Biochemist: How does a small helical protein hold on to a site that mixes exposed aromatic and aliphatic side chains with positive charges, much of it on loops? The target is 7,8-dihydroneopterin aldolase from Legionellales, and the binder is an 85-residue minibinder.

Target: MSQLLIQQLKVATHIGVHAWEKRILQTVLIDIDLAYDFSNCNDCLDNTLDYALLCEKVTHFVENHQFDLIESLAHALLEYVCTTFALTRVEIRLTKPHAIRNARGITVVVRR

Starting binder: DIKEEIKEIYEILMNLLKKLARGDGSQQKIVNQLIEIIKELIEELDEAGDDNKVFEEVMEDMESIKDFLMNIKDNMEEEIEEKAA

Here is the predicted structure of the unmutated complex.
């Protein structure tokens, strides 16, 4: 069983509980780790997971869904990815980089 | 009145935050300008001494924006120091 890692996908969205956060886009960072069997791809995109399409749909989902809490966004995204791509072993790490004054970022990890 | 002036300054702040989010212009200058504006607005709100719910929500919003901006500024300063080393 092979692994595909999407690292630090940057997406602008409205996230947070404060009034300004509903008006101003903030960039979140998305890491996606998934298990996938690439053994039968035969160098053909139709036989494998299209990671470009995955990133595109993840970006679109996050751009078009607003949440107050990063854990809510992360759970919704996990459900969306697993359902849309029929995946069963997915981990998503969602980071809000500027959430706390003296932290590099706050990351919520969700997995199925 | 003071409440209307604060609302006008808040909208100016929002417009500058939108420029920062889009990556328009010099981000370092915009962040420094925003920090100055937010500090002045917080001082004006604190001097007004209003205890109603709207005032408390605005103050909480301002403190959140200040924390966001200070984090960005600290990261920019860290990057400059790392490149200089």

Structural biologist: Every structure and binding effect here comes from computation, not measurement. Initially, the binder's first helix lies against target Trp20, Arg23 and Ile24. Its third helix runs from target His18, Ala19 and Trp20 to the loop carrying His98 and Arg101. Mutations are always in the binder, and each variant is compared with its parent, the best design so far.

Biochemist: How does binding shift, if at all, with M14F and L17I?

Structural biologist: It is predicted to shift sharply downward. In the parent's first helix, Met14 nestles against target Trp20, Arg23 and Ile24, and Leu17 also meets Ile24. The variant cannot be placed reliably, so its contacts are unknown. A rigid ring and a beta-branched side chain may fit this patch poorly.

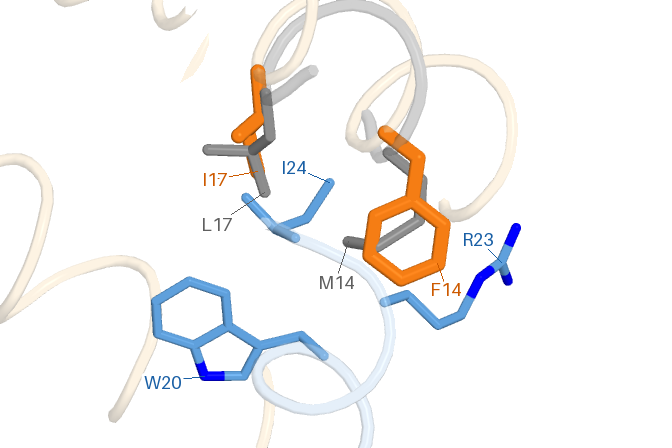
M14F and L17I beside target Trp20, Arg23 and Ile24, with old side chains gray, new ones orange and target residues blue. Each close-up shows one of several predicted models, with close polar atoms joined by dashes; some don't hold up in repeat predictions, and the text doesn't count them.

Biochemist: Do I72Y and E78W weaken or strengthen the grip?

Structural biologist: They strengthen it in the model. Both lie in the third helix. Tyr72 keeps isoleucine's contact with target His98, while Trp78 reaches target Arg104, where glutamate had no steady partner. Binder Asn75 also gains a hydrogen bond to His98. Aromatic faces suit histidine and arginine, so either ring could contribute. This becomes the parent.

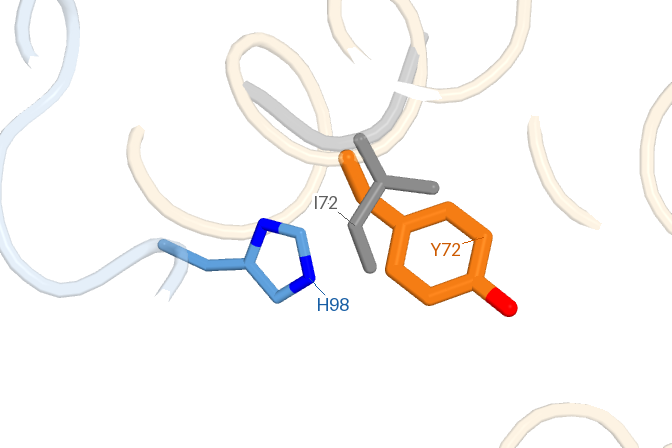
I72Y next to target His98.

Biochemist: Are Y10L and M14W worth making?

Structural biologist: Probably not, as binding is predicted to fall. Tyr10 only grazes target Ala19, Trp20 and Arg23, and leucine makes no lasting contact. Trp14 keeps target Trp20 and Arg23 but loses Ile24, and binder Glu11 loses its salt bridge to Arg23. The bulky indole may be disturbing its neighbors.

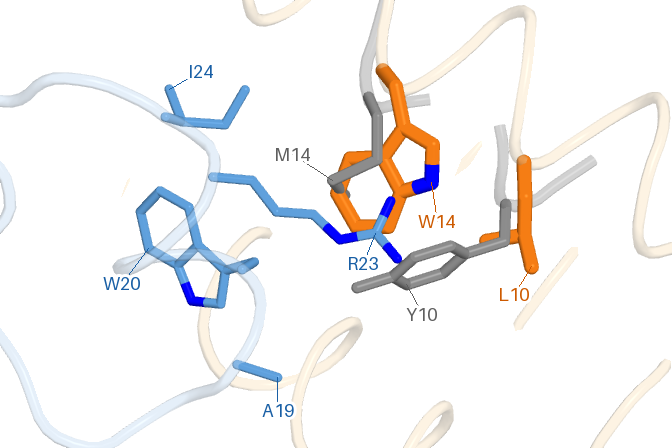
M14W and Y10L with target Ala19, Trp20, Arg23 and Ile24.

Biochemist: What do M70E and D74E do to binding?

Structural biologist: They erode predicted binding severely. In the parent, Met70 rests against target Arg101 and Asp74 forms a salt bridge with it. Glu70 keeps the contact and takes over the bridge, leaving Glu74 almost out of reach. The ion pair merely moves, perhaps at the cost of methionine's nonpolar surface.

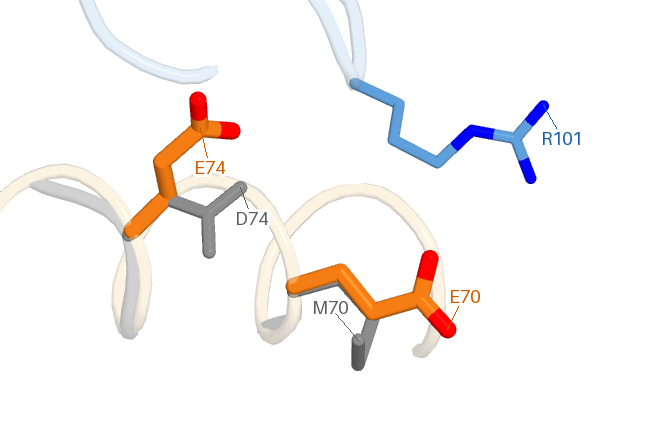
M70E and D74E around target Arg101.

Biochemist: With F68V and N71H, how does the binder compare with its parent?

Structural biologist: It is expected to bind far worse. Phe68 spans target Trp20 and His98, while Asn71 hydrogen-bonds to His98 and the backbone of target Ile100, Arg101 and Ala103. No dependable binding geometry emerges for the variant. Valine may leave a gap, and histidine may crowd the loop.

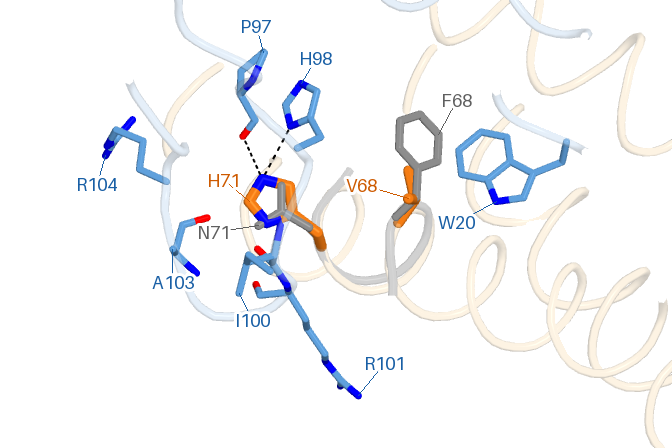
N71H and F68V with target Trp20, His98, Ile100, Arg101 and Ala103.

Biochemist: Is F68Y with W78E a gain, a loss or neutral?

Structural biologist: A large predicted loss. Tyr68 retains target Trp20 and His98 and adds Gln26. Restored to glutamate, position 78 now forms a salt bridge with target Arg104. However, binder Asn71 rearranges its hydrogen bonds, losing the one to His98. The extra hydroxyl may disturb the fit, or the ion pair may be a poor substitute for the indole.

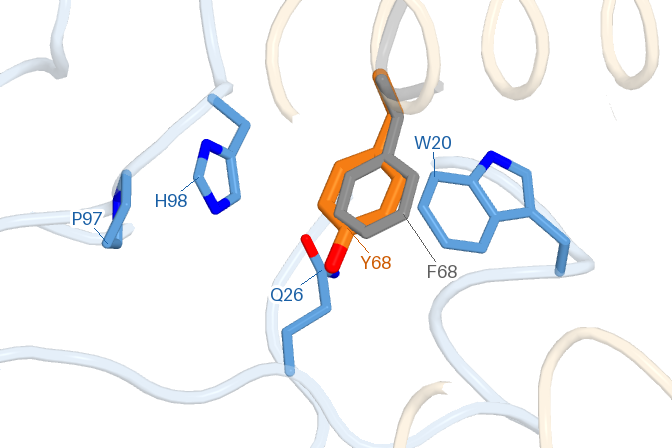
F68Y among target Trp20, Gln26, Pro97 and His98.

Biochemist: Which way, if any, do D67L and D74Y shift binding?

Structural biologist: Steeply downward, by prediction. Both aspartates meet target Arg101 in the parent, Asp74 through its salt bridge. Removing two negative charges beside an arginine plausibly hurts, although the modelled complex is too uncertain to show what replaces those contacts.

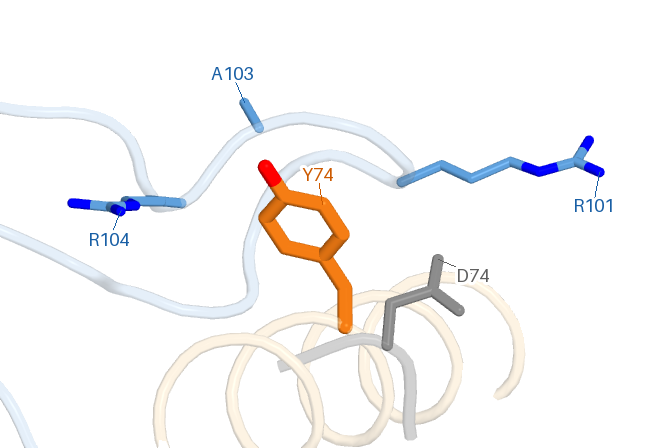
D74Y near target Arg101, Ala103 and Arg104.

Biochemist: Is the grip tighter or looser with M14W and F68Q?

Structural biologist: It is computed to be much looser, with no trustworthy placement. Met14 and Phe68 both touch target Trp20 in the parent, so this alters its surroundings from two helices at once. Glutamine presumably cannot reproduce the phenyl ring's broad nonpolar face, though tryptophan could also be responsible.

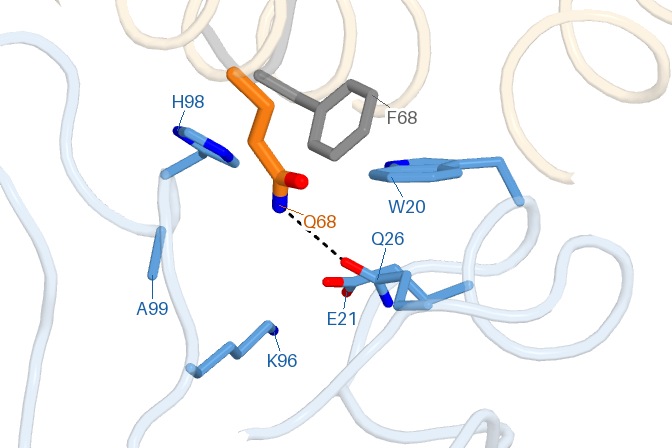
F68Q with target Trp20, Gln26 and His98.

Biochemist: Would E11Q and D61I be worthwhile?

Structural biologist: Probably not, since a large drop in binding is predicted. Gln11 loses the salt bridge to target Arg23. Asp61, in the third helix, hydrogen-bonds to the backbone of target Ala19 and Trp20, which an isoleucine side chain cannot do. The binder shifts, Met14 loses its contacts, and binder Gln33 and Leu34 move onto that patch. The original polar contacts may help set the orientation.

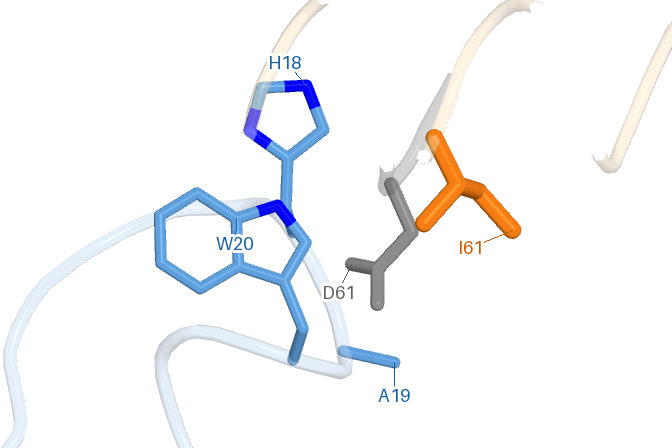
D61I beside target His18, Ala19 and Trp20.

Biochemist: Briefly, how do M70Y and N71A change binding?

Structural biologist: They boost it in the prediction. Tyr70 takes methionine's place against target Arg101. Ala71 still touches target His98 but gives up all of asparagine's hydrogen bonds. Binder Asp74 trades its salt bridge for a hydrogen bond to the backbone of target Asn102, and Trp78 adds contacts with Asn102 and Ala103. A smaller residue may let the loop settle against the helix, and tyrosine may suit the arginine's flat end. Both mutations enter the parent.

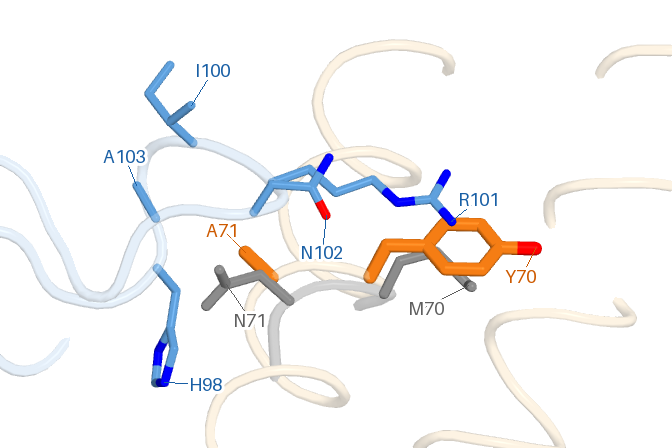
N71A and M70Y along target His98, Ile100, Arg101, Asn102 and Ala103.

Biochemist: How does a variant with E60L and A71L measure up?

Structural biologist: It should bind far worse than the parent, according to the model. Glu60 only brushes target His18, whereas Ala71 sits against target His98. With no reliable structure for the variant, I can only infer that leucine overfills position 71, which would fit the earlier result with histidine.

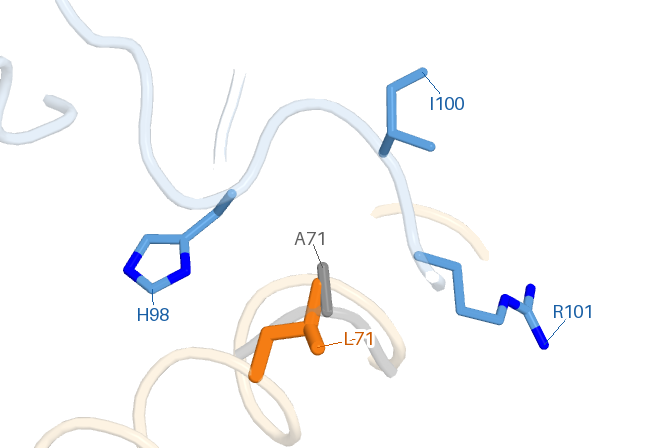
A71L with target His98, Ile100 and Arg101.

Biochemist: Gain, loss or neutral for D24E with E79D?

Structural biologist: A predicted gain. Binder position 24, in a loop, has no persistent target contact either way. Glu79 had none either, but the shorter Asp79 forms a salt bridge with target Arg104, and binder Asn75 gains a hydrogen bond to that arginine. The charge is unchanged, so better placement seems the likeliest explanation, though D24E could act indirectly. Both are carried forward.

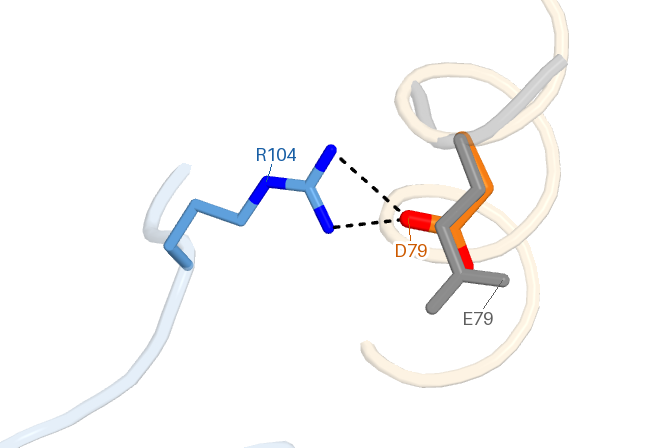
E79D next to target Arg104.

Biochemist: Does binding shift with M14I and Y72A?

Structural biologist: The prediction shifts downward. Ile14 touches the same target residues as methionine, Trp20, Arg23 and Ile24. Ala72 still meets target His98, and binder Asn75 adds contact with target Arg104. The contact pattern doesn't explain the decline, although alanine offers much less surface than tyrosine.

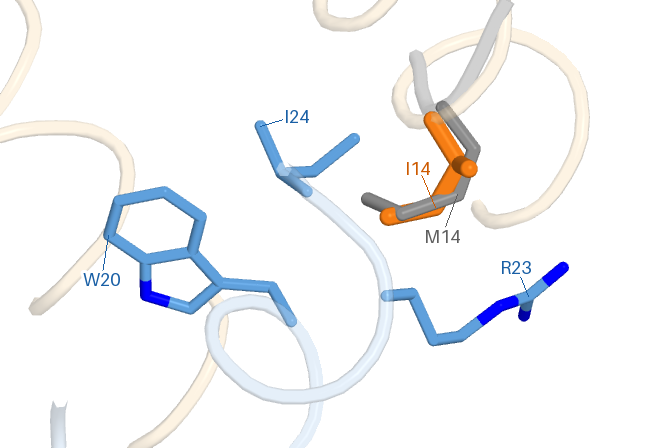
M14I against target Trp20, Arg23 and Ile24.

Biochemist: Do E11R and Y72Q strengthen or weaken the hold?

Structural biologist: They are expected to weaken it. Arg11 abandons the salt bridge and puts a like charge in the vicinity of target Arg23. Gln72 stays against target His98, without an aromatic face. Either change could outweigh the contact that binder Phe68 gains with target Gln26.

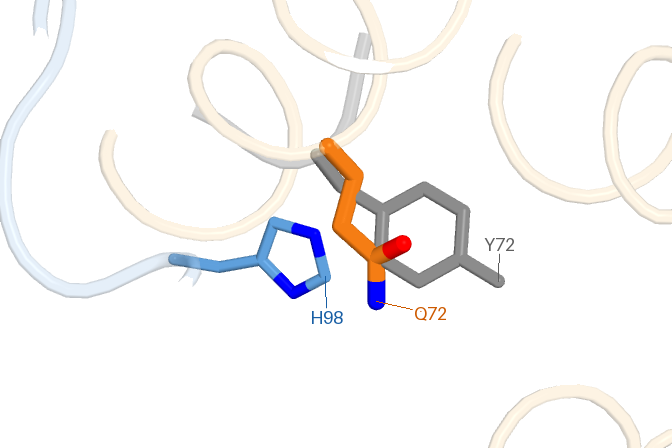
Y72Q beside target His98.

Biochemist: What about R22P with F68Y, is that worth it?

Structural biologist: Probably not; modelled binding falls. Arg22, in the binder's first helix, has no stable target partner, while proline reaches target Ala12 and Leu25. Tyr68 again adds target Gln26 to Trp20 and His98. Despite these additions, proline may strain the helix, or the hydroxyl may be unwelcome. Both variants containing Tyr68 decline, but neither isolates it.

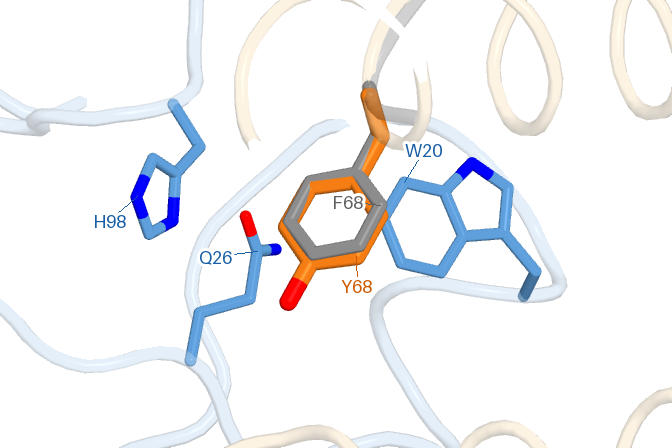
F68Y with target Trp20, Gln26 and His98.

Biochemist: And how does R22P with Y72A affect binding?

Structural biologist: It erodes computed binding heavily. Here Pro22 only skims target Leu25 and Thr27, and Ala72 keeps a contact with target His98. Each mutation has appeared in a milder loss, so helix strain and a missing ring may be adding up.

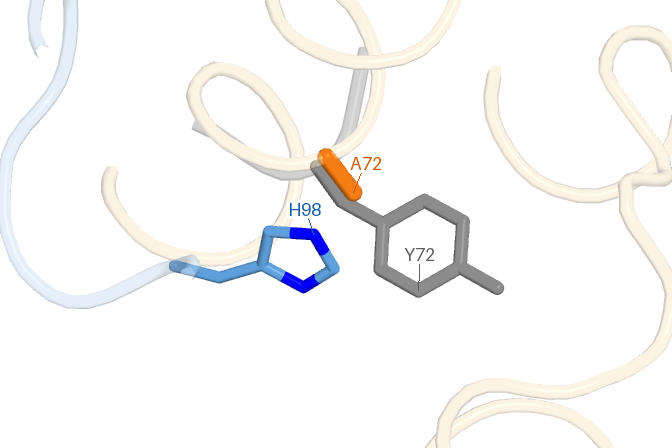
Y72A next to target His98.

Biochemist: Which design comes out best overall?

Structural biologist: The one combining D24E, M70Y, N71A, I72Y, E78W and E79D. It is predicted to bind far better than the start, with a confidently modelled interface.

Final binder: DIKEEIKEIYEILMNLLKKLARGEGSQQKIVNQLIEIIKELIEELDEAGDDNKVFEEVMEDMESIKDFLYAYKDNMEWDIEEKAA

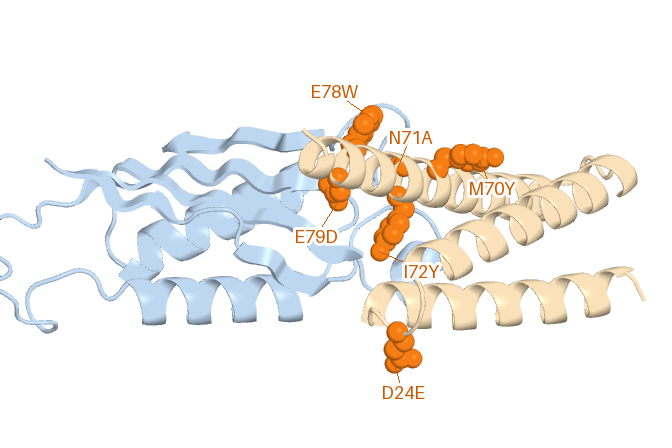
The final complex, with the target pale blue, the binder pale orange and side chains that differ from the start as orange spheres.

Biochemist: So what does this target want from a binder?

Structural biologist: The mutations came in pairs, so individual roles are inferred. Around target Trp20 and Ile24, the predictions favor keeping the binder's nonpolar Met14, Leu17, Ile65 and Phe68. Beside them, binder Glu11 pairs with target Arg23, Asp61 hydrogen-bonds to the target backbone, and Ser64 to target His18 and Trp20.

Along the target loop from His98 to Arg104, they favor aromatic side chains at binder positions 70, 72 and 78, with a small one at 71. Binder Asp74 and Asn75 supply hydrogen bonds, and Asp79 and Glu82 pair with target Arg104.

They argue against replacing Met14 or Phe68, putting bulk at 71, removing the ring at 72, placing proline at 22, or stripping the acids from 11, 61 and 74. Adding a salt bridge is not enough in itself: the favored design offers the target loop's arginines both aromatic surface and well-placed polar partners.